# Minibinder mutations at the interface with a DUF2023 domain

The target is a DUF2023 domain-containing protein from the FCB group.

Target sequence: MNVFLHHIYEYEKGIRKLVLHTLHKKHEEFVINRLKSCDIPYIIQYLDNDRFNVFFGNELCIATLERIGNKPLNRFSPEEDFILGIMLGYDRLIQCERYLKTSNKKEKQNESFDKLRINNRKYAVNG

Starting binder sequence: MKPFSKKQKAQLEVILADEYQDYKDEIYARLAQTSDPEERAELYEDLVQGEAEYLGYLAQYLN

The two are predicted to dock like this:
């Protein structure tokens, strides 16, 4: 189960270097106020369906995402997906396998962050 | 660690309920996509575990 406050705890313990968390838009103010009060860098990405992604974590990870640019996650190239997966602390070999598959395909949308979100629950952090 | 105000606890209760509902919705969506008995059994275990985690977070943050 993905719990915002537990992800903050994991980041503060150094278990995670970057967190991706999806919440209903009505919670935006609470989320931002909490991140600001903890001095945690973040990026907000609004989605369809009254939801948003928050990326929060180490300033280097946030700067890397800013360099990649403000675009929907399903618009990330295989290289950008790989960078994000590594920063999120997913298993490095699984991310390599994902990269090799997606860089050989012309259509990679179905292998996007919906799979990363589901798989995040099952992956060990190698951090 | 910062203690939560009464207002913050009320907001957090709604957030936790929504996060728990999202978790259940995701499991049910996966159940609709698979006929594999082993995968289905794992998904039902995930529902039981998710409820236990939810009740634990309620106790941790709201009590």
């Amino acid at each position: 189960m993905n719990v915002f406050l537990h992800h903050i705890y994991e980041y503060e313990k150094g278990i995670r270097k970057l967190v991706l968390h999806t919440l209903h838009k009505k919670h935006e103010e609470f989320v931002i106020n909490r991140l600001k009060s903890c001095d945690i860098p973040y990026i907000i990405q609004y989605l369809d369906n009254d939801r948003f992604n928050v990326f929060f974590g180490n300033e280097l990870c946030i700067a890397t995402l800013e360099r990649i640019g403000n675009k929907p996650l399903n618009r990330f190239s295989p290289e950008e997906d790989f960078i994000l997966g590594i920063m999120l602390g997913y298993d490095r070999l699984i991310q390599c396998e994902r990269y090799l598959k997606t860089s050989n395909k012309k259509e990679k949308q179905n292998e996007s962050f919906d799979k990363l979100r589901i798989n995040n629950r099952k992956y060990a952090v190698n951090g | 660690m910062k203690p939560f105000s009464k207002k913050q606890k009320a907001q957090l209760e709604v957030i936790l309920a929504d996060e728990y509902q999202d978790y259940k919705d995701e499991i049910y969506a996966r159940l609709a996509q698979t006929s594999d008995p082993e995968e289905r059994a794992e998904l039902y275990e995930d529902l039981v575990q998710g409820e236990a985690e939810y009740l634990g977070y309620l106790a941790q943050y709201l009590n």

All structures and binding outcomes described here come from computation, not from experiment.

## The face toward the target's N-terminus

Design 1 combines Tyr23Leu and Tyr57Asp, and predicted binding is much weaker than for the starting binder, which serves as the reference. In the reference, Tyr23 on binder helix 1 lies against target Met1, and Tyr57 on helix 2 covers target Val3 and His6. The mutant cannot be placed reliably on the target. Removing both rings and putting a charge beside a valine plausibly costs nonpolar contact, though the two effects cannot be separated. Neither mutation is kept.

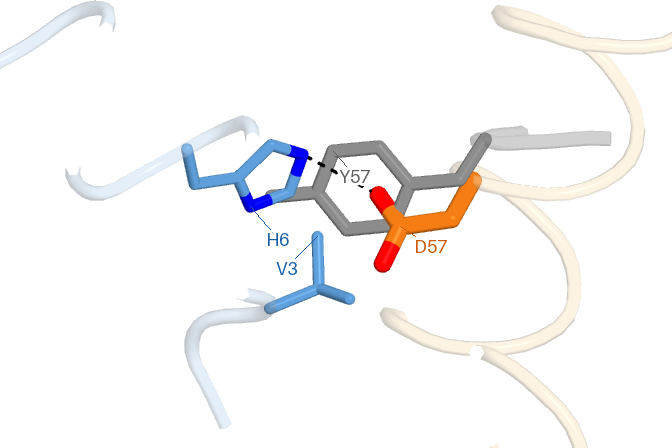
Tyr57Asp beside target Val3 and His6, with the old side chain in gray, the new one in orange and target residues in blue. These views use one predicted model apiece and draw its polar contacts as dashes; the description keeps to bonds found in a majority of the models.

Design 2, with Leu16Glu and Glu26Ala, gives a large predicted loss and is set aside. Both positions are on binder helix 1, where Leu16 grazes target Met1 and Val3 and Glu26 has no consistent partner on the target. No dependable binding mode emerges. A carboxylate beside those nonpolar residues is a likely cause, but a contribution from Glu26Ala cannot be excluded.

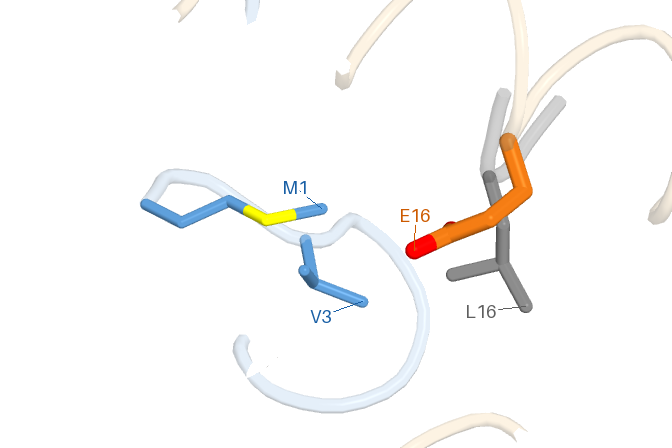
Leu16Glu near target Met1 and Val3, overlaid on the reference pose.

In design 3, Tyr57Lys alone is predicted to be severely damaging, and the reference stands. The tyrosine rests on target Val3 and His6, whereas the lysine variant has no well-defined position on the target. A flexible, charged chain is a poor substitute for a broad ring. Together with design 1, this suggests that the site suits an aromatic side chain better than a charge of either sign.

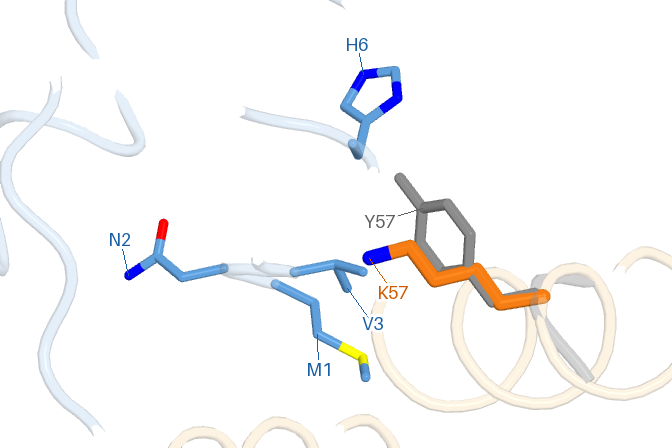
Tyr57Lys near target Met1, Asn2, Val3 and His6, overlaid on the reference pose.

## Polar side chains along binder helix 1

Design 4 carries Gln8Glu, which is predicted to be tolerated, with essentially no change in binding. Binder Gln8 only brushes target Phe30, and the glutamate settles more fully against that ring. The two side chains are similar in size and the new charge finds no salt-bridge partner here, which may explain the neutral result. The reference is unchanged.

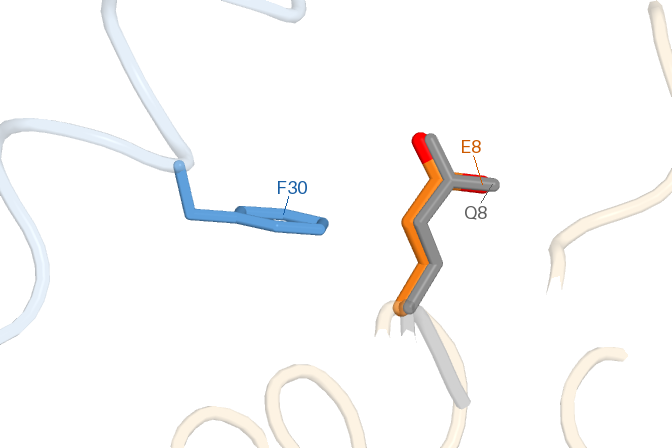
Gln8Glu next to target Phe30.

Pairing Glu19Gln with Tyr23Phe in design 5 makes predicted binding far weaker, so both are dropped. Binder Glu19 lies against target Val3 and Leu23, and hydrogen bonds to target His21 and the backbone of target Phe4. Binder Tyr23 contacts target Met1. The mutant's placement is uncertain, although both changes look conservative. Glutamine replaces an accepting oxygen with a donor group and could disrupt those hydrogen bonds, but the lost tyrosine hydroxyl may also matter.

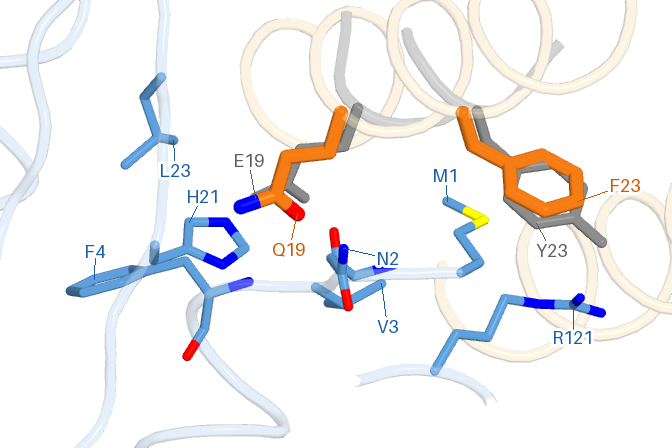
Glu19Gln and Tyr23Phe with target Met1, Asn2, Val3, Phe4, His21, Leu23 and Arg121, overlaid on the reference pose.

Design 6 introduces Val14Ala and Glu19Lys, and the result is a large predicted loss. Binder Val14 touches target His27 in the reference, and alanine offers less surface there. Lysine at position 19 reverses the charge and cannot accept a hydrogen bond from the target backbone. No reliable complex is obtained, and neither mutation is retained. Designs 5 and 6 both point to a need for the Glu19 carboxylate, though neither isolates it.

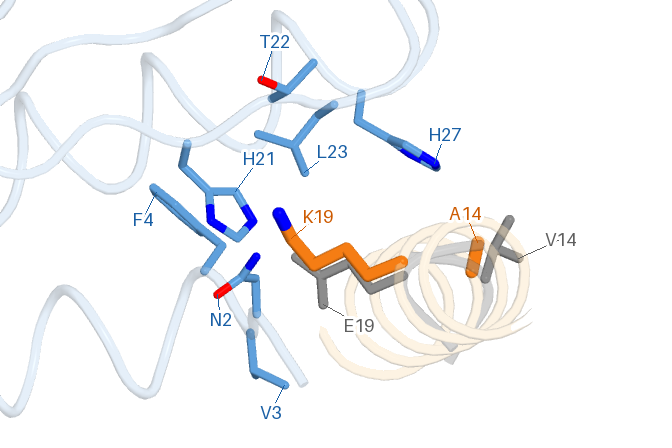
Glu19Lys and Val14Ala with target Asn2, Val3, Phe4, His21, Thr22, Leu23 and His27, overlaid on the reference pose.

Asp18Leu, the only mutation in design 7, is predicted to be highly damaging. Binder Asp18 forms a salt bridge with target Lys26 and a hydrogen bond with target His27, neighbors on a target helix. Leucine can make neither interaction, which probably explains why the variant finds no convincing binding mode. Aspartate stays.

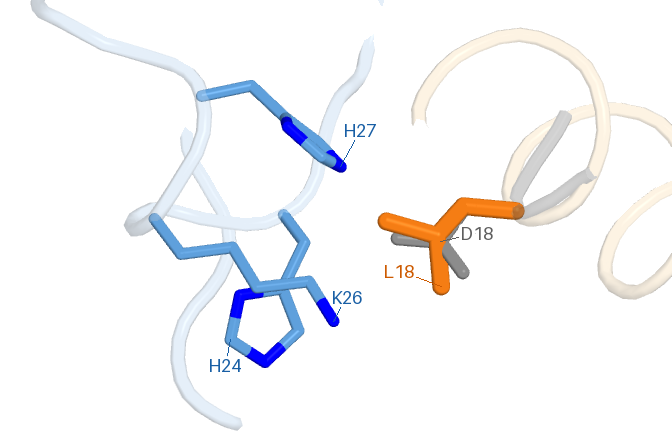
Asp18Leu near target His24, Lys26 and His27, overlaid on the reference pose.

## Binder helix 2 and the target's Phe30 patch

With Tyr61Phe, design 8 shows no appreciable change in predicted binding and does not replace the reference. Both rings, on binder helix 2, sit against target Leu5. The contact therefore appears to depend on nonpolar surface, with little need for the hydroxyl.

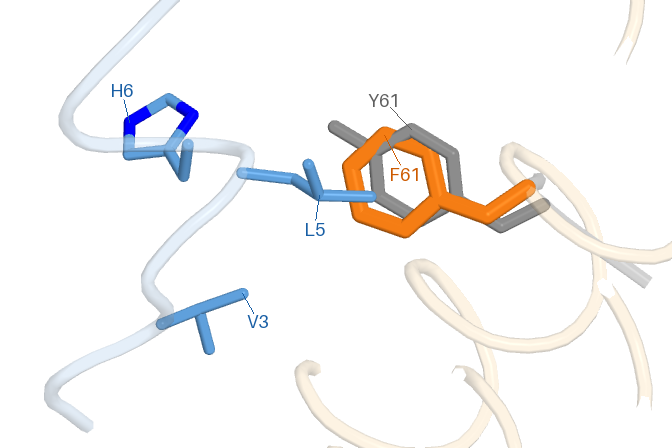
Tyr61Phe beside target Val3, Leu5 and His6.

Design 9 makes the mutation Gly50Ala and yields a predicted gain. Either residue at this helix 2 position makes only glancing contact with target Met1, but the surroundings shift. Binder Tyr57 now lies against target Met1 and hydrogen bonds to its backbone, while binder Tyr54 leaves that methionine and binder Val14 leaves target His27. Alanine favors helices more than glycine does, so it may act by steadying helix 2. This design becomes the reference.

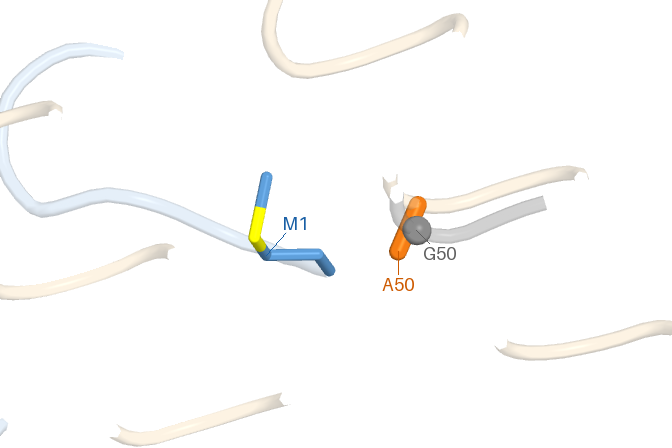
Gly50Ala near target Met1.

In design 10, Gln11Val leaves predicted binding much weaker and is not adopted. Gln11, on binder helix 1, lies against target Phe30, and the valine variant cannot be positioned with confidence. Valine is more hydrophobic, but it is also shorter and branched close to the backbone. It may fail to reach the ring or may fit the helix poorly.

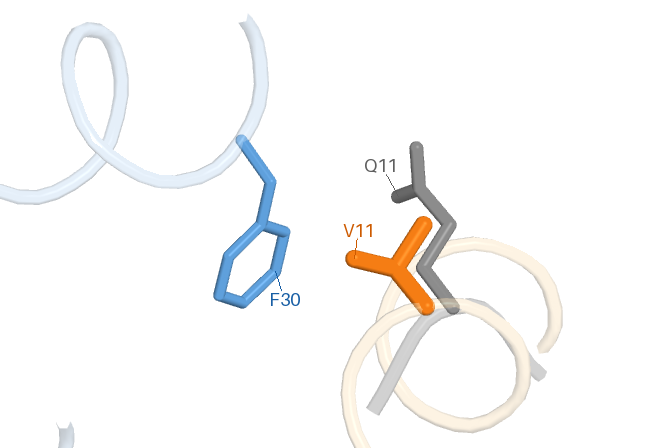
Gln11Val next to target Phe30, overlaid on the reference pose.

Design 11 adds Gln8Glu and Leu16Val together, a combination predicted to be advantageous. Binder Glu8 now lies against target Phe30 and Arg34 and forms a salt bridge with the arginine. Binder position 16 trades its contact with target Val3 for one with target Leu5. The binder's N-terminal loop also gains contacts: its Met1 meets target Ile40, its Lys2 backbone hydrogen bonds to target Arg34, and its Phe4 reaches target Ile8.

In exchange, binder Leu12 loses target Leu5, binder Glu19 loses target Leu23, and the hydrogen bond from binder Tyr57 to target Met1 disappears. The salt bridge is an appealing explanation, but Gln8Glu was neutral in the starting binder, so it cannot take sole credit. Both mutations enter the reference.

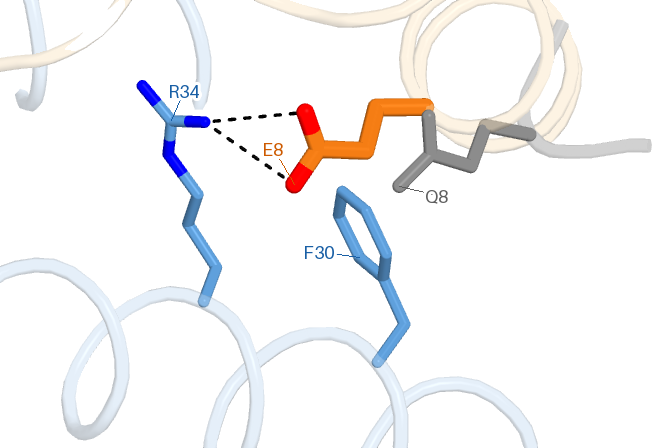
Gln8Glu with target Phe30 and Arg34.

Gln60Arg in design 12 is predicted to be tolerated, bringing neither gain nor loss. On binder helix 2, the glutamine has no lasting contact with the target, and the longer arginine just skims target Tyr9. The position appears peripheral, and the reference remains design 11.

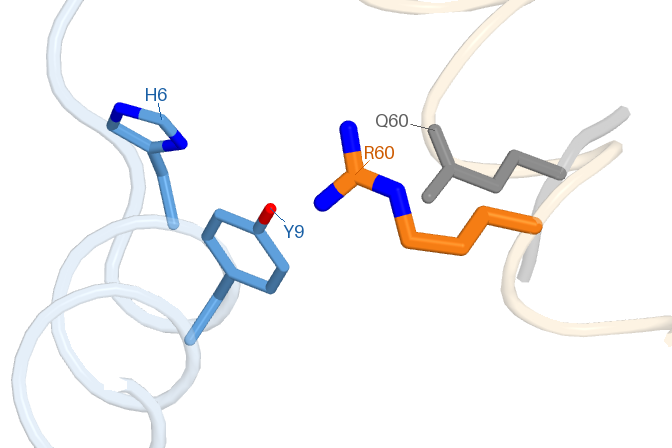
Gln60Arg near target His6 and Tyr9.

## Binder helix 1 and the loop before it

Design 13 combines Lys7Gln, Val16Leu and Gln60Arg, and predicted binding is stronger. Binder positions 7 and 60 make no persistent target contact before or after. The restored Leu16 moves from target Leu5 back to Val3, binder Leu12 regains target Leu5, and binder Ile15 picks up target Phe4. Better nonpolar packing along helix 1 is a reasonable inference, although no single mutation is shown to be responsible. All three are carried into the new reference.

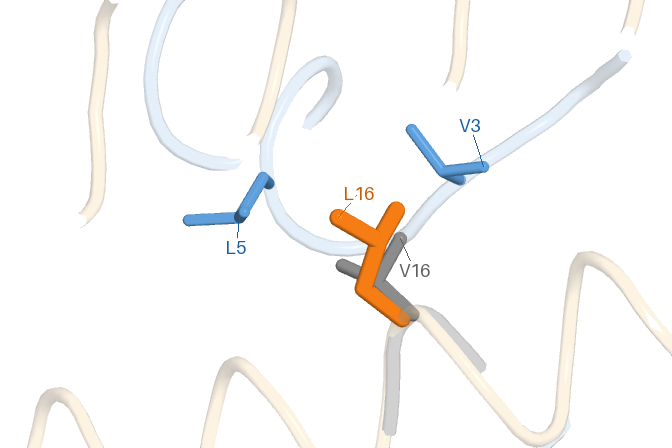
Val16Leu beside target Val3 and Leu5.

Design 14 tests Leu16Met, which produces a predicted loss. The methionine touches target Val3 just as the leucine does, so the contacts do not account for the difference. A compact, branched side chain may fit here better than a flexible one, consistent with leucine and valine both appearing in improved designs. Leucine is retained.

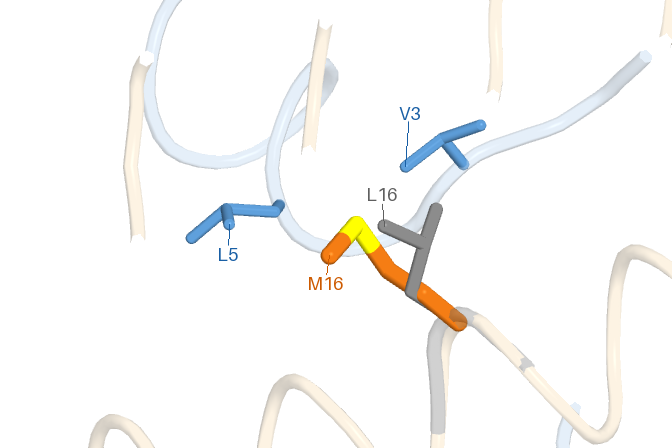
Leu16Met beside target Val3 and Leu5.

For design 15, which carries Met1Val, Glu8Leu and Ile15Asn, predicted binding is far weaker. In the reference, binder Met1 reaches target Ile8, Glu12, Cys38 and Ile40. Binder Glu8 lies on target Phe30 and pairs with Arg34, and binder Ile15 contacts target Phe4, His27 and Phe30. The mutant has no trustworthy placement. The shorter first residue, the missing charge or the polar amide among aromatic rings could each contribute, and all three mutations are discarded.

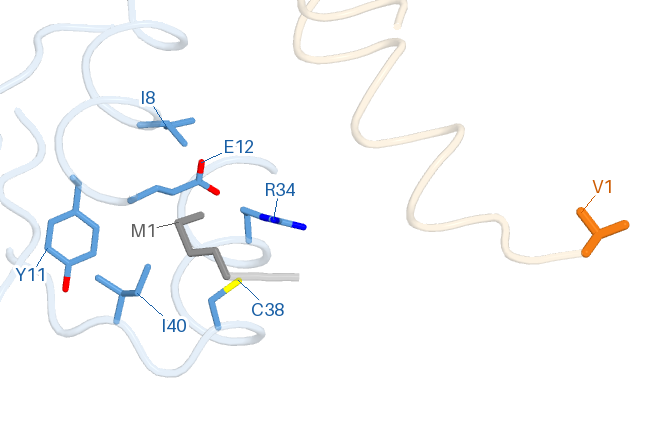
Met1Val with target Ile8, Tyr11, Glu12, Arg34, Cys38 and Ile40, overlaid on the reference pose.

Design 16 carries Asp18Ala, and the predicted loss is large. Alanine cannot reproduce the aspartate's salt bridge to target Lys26 or its hydrogen bond to target His27, and the binding mode becomes uncertain. Since a small and a bulky nonpolar residue fare alike here, the missing carboxylate is a likelier cause than crowding. The reference is kept.

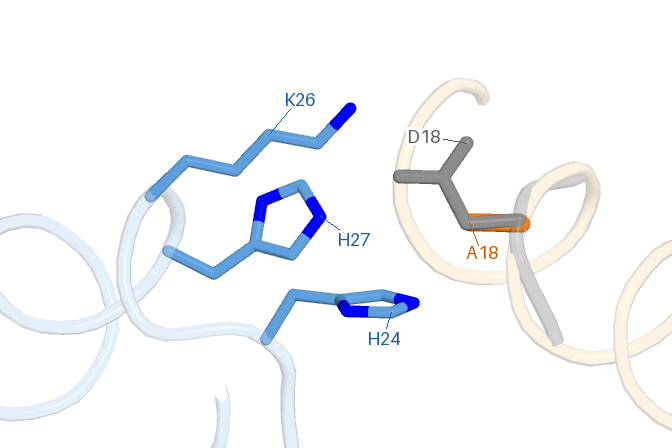
Asp18Ala near target His24, Lys26 and His27, overlaid on the reference pose.

## The whole interface

The best binder is design 13, which differs from the start by Lys7Gln, Gln8Glu, Gly50Ala and Gln60Arg. Its predicted binding is much stronger than that of the starting binder, and its interface is modelled with confidence.

Final binder sequence: MKPFSKQEKAQLEVILADEYQDYKDEIYARLAQTSDPEERAELYEDLVQAEAEYLGYLARYLN

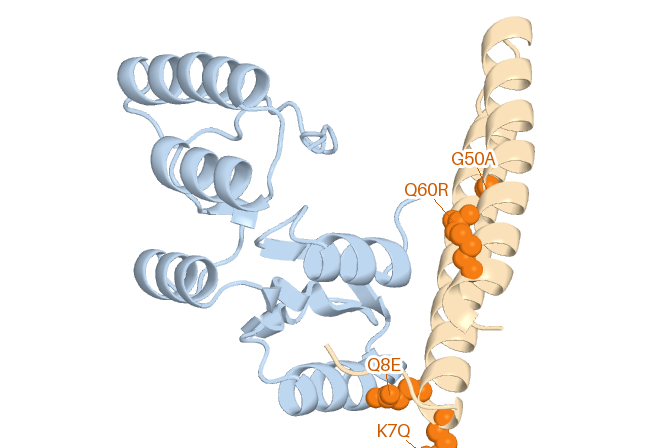
The final complex, with the target in pale blue, the binder in pale orange and side chains that differ from the start as orange spheres.

The predictions favor a nonpolar center on binder helix 1, with Leu12, Ile15 and Leu16 covering target Val3, Phe4, Leu5 and Phe30, and Gln11 lying alongside that last ring. On helix 2 they favor tyrosine at position 57, against target Val3, Leu5 and His6, and alanine over glycine at position 50. Either tyrosine or phenylalanine serves at position 61. The modelled interface also uses binder Tyr20 and Tyr23 against target Met1, and the binder's own Met1 and Phe4 against target Ile8, though none is tested alone.

Around this center, the predictions favor acidic side chains. The clearest case is binder Asp18, facing target Lys26 and His27. Binder Glu19, at target His21 and the Phe4 backbone, and binder Glu8, at target Arg34, are supported only by combined mutations. Binder Asp22 pairs with target Arg51 but is never varied.

The changes to avoid, on these predictions, are a nonpolar residue at binder position 18, lysine at 57, valine at 11 and methionine at 16. With less certainty, the same applies to a charge at 16, a polar residue at 15 and loss of the carboxylate at 19.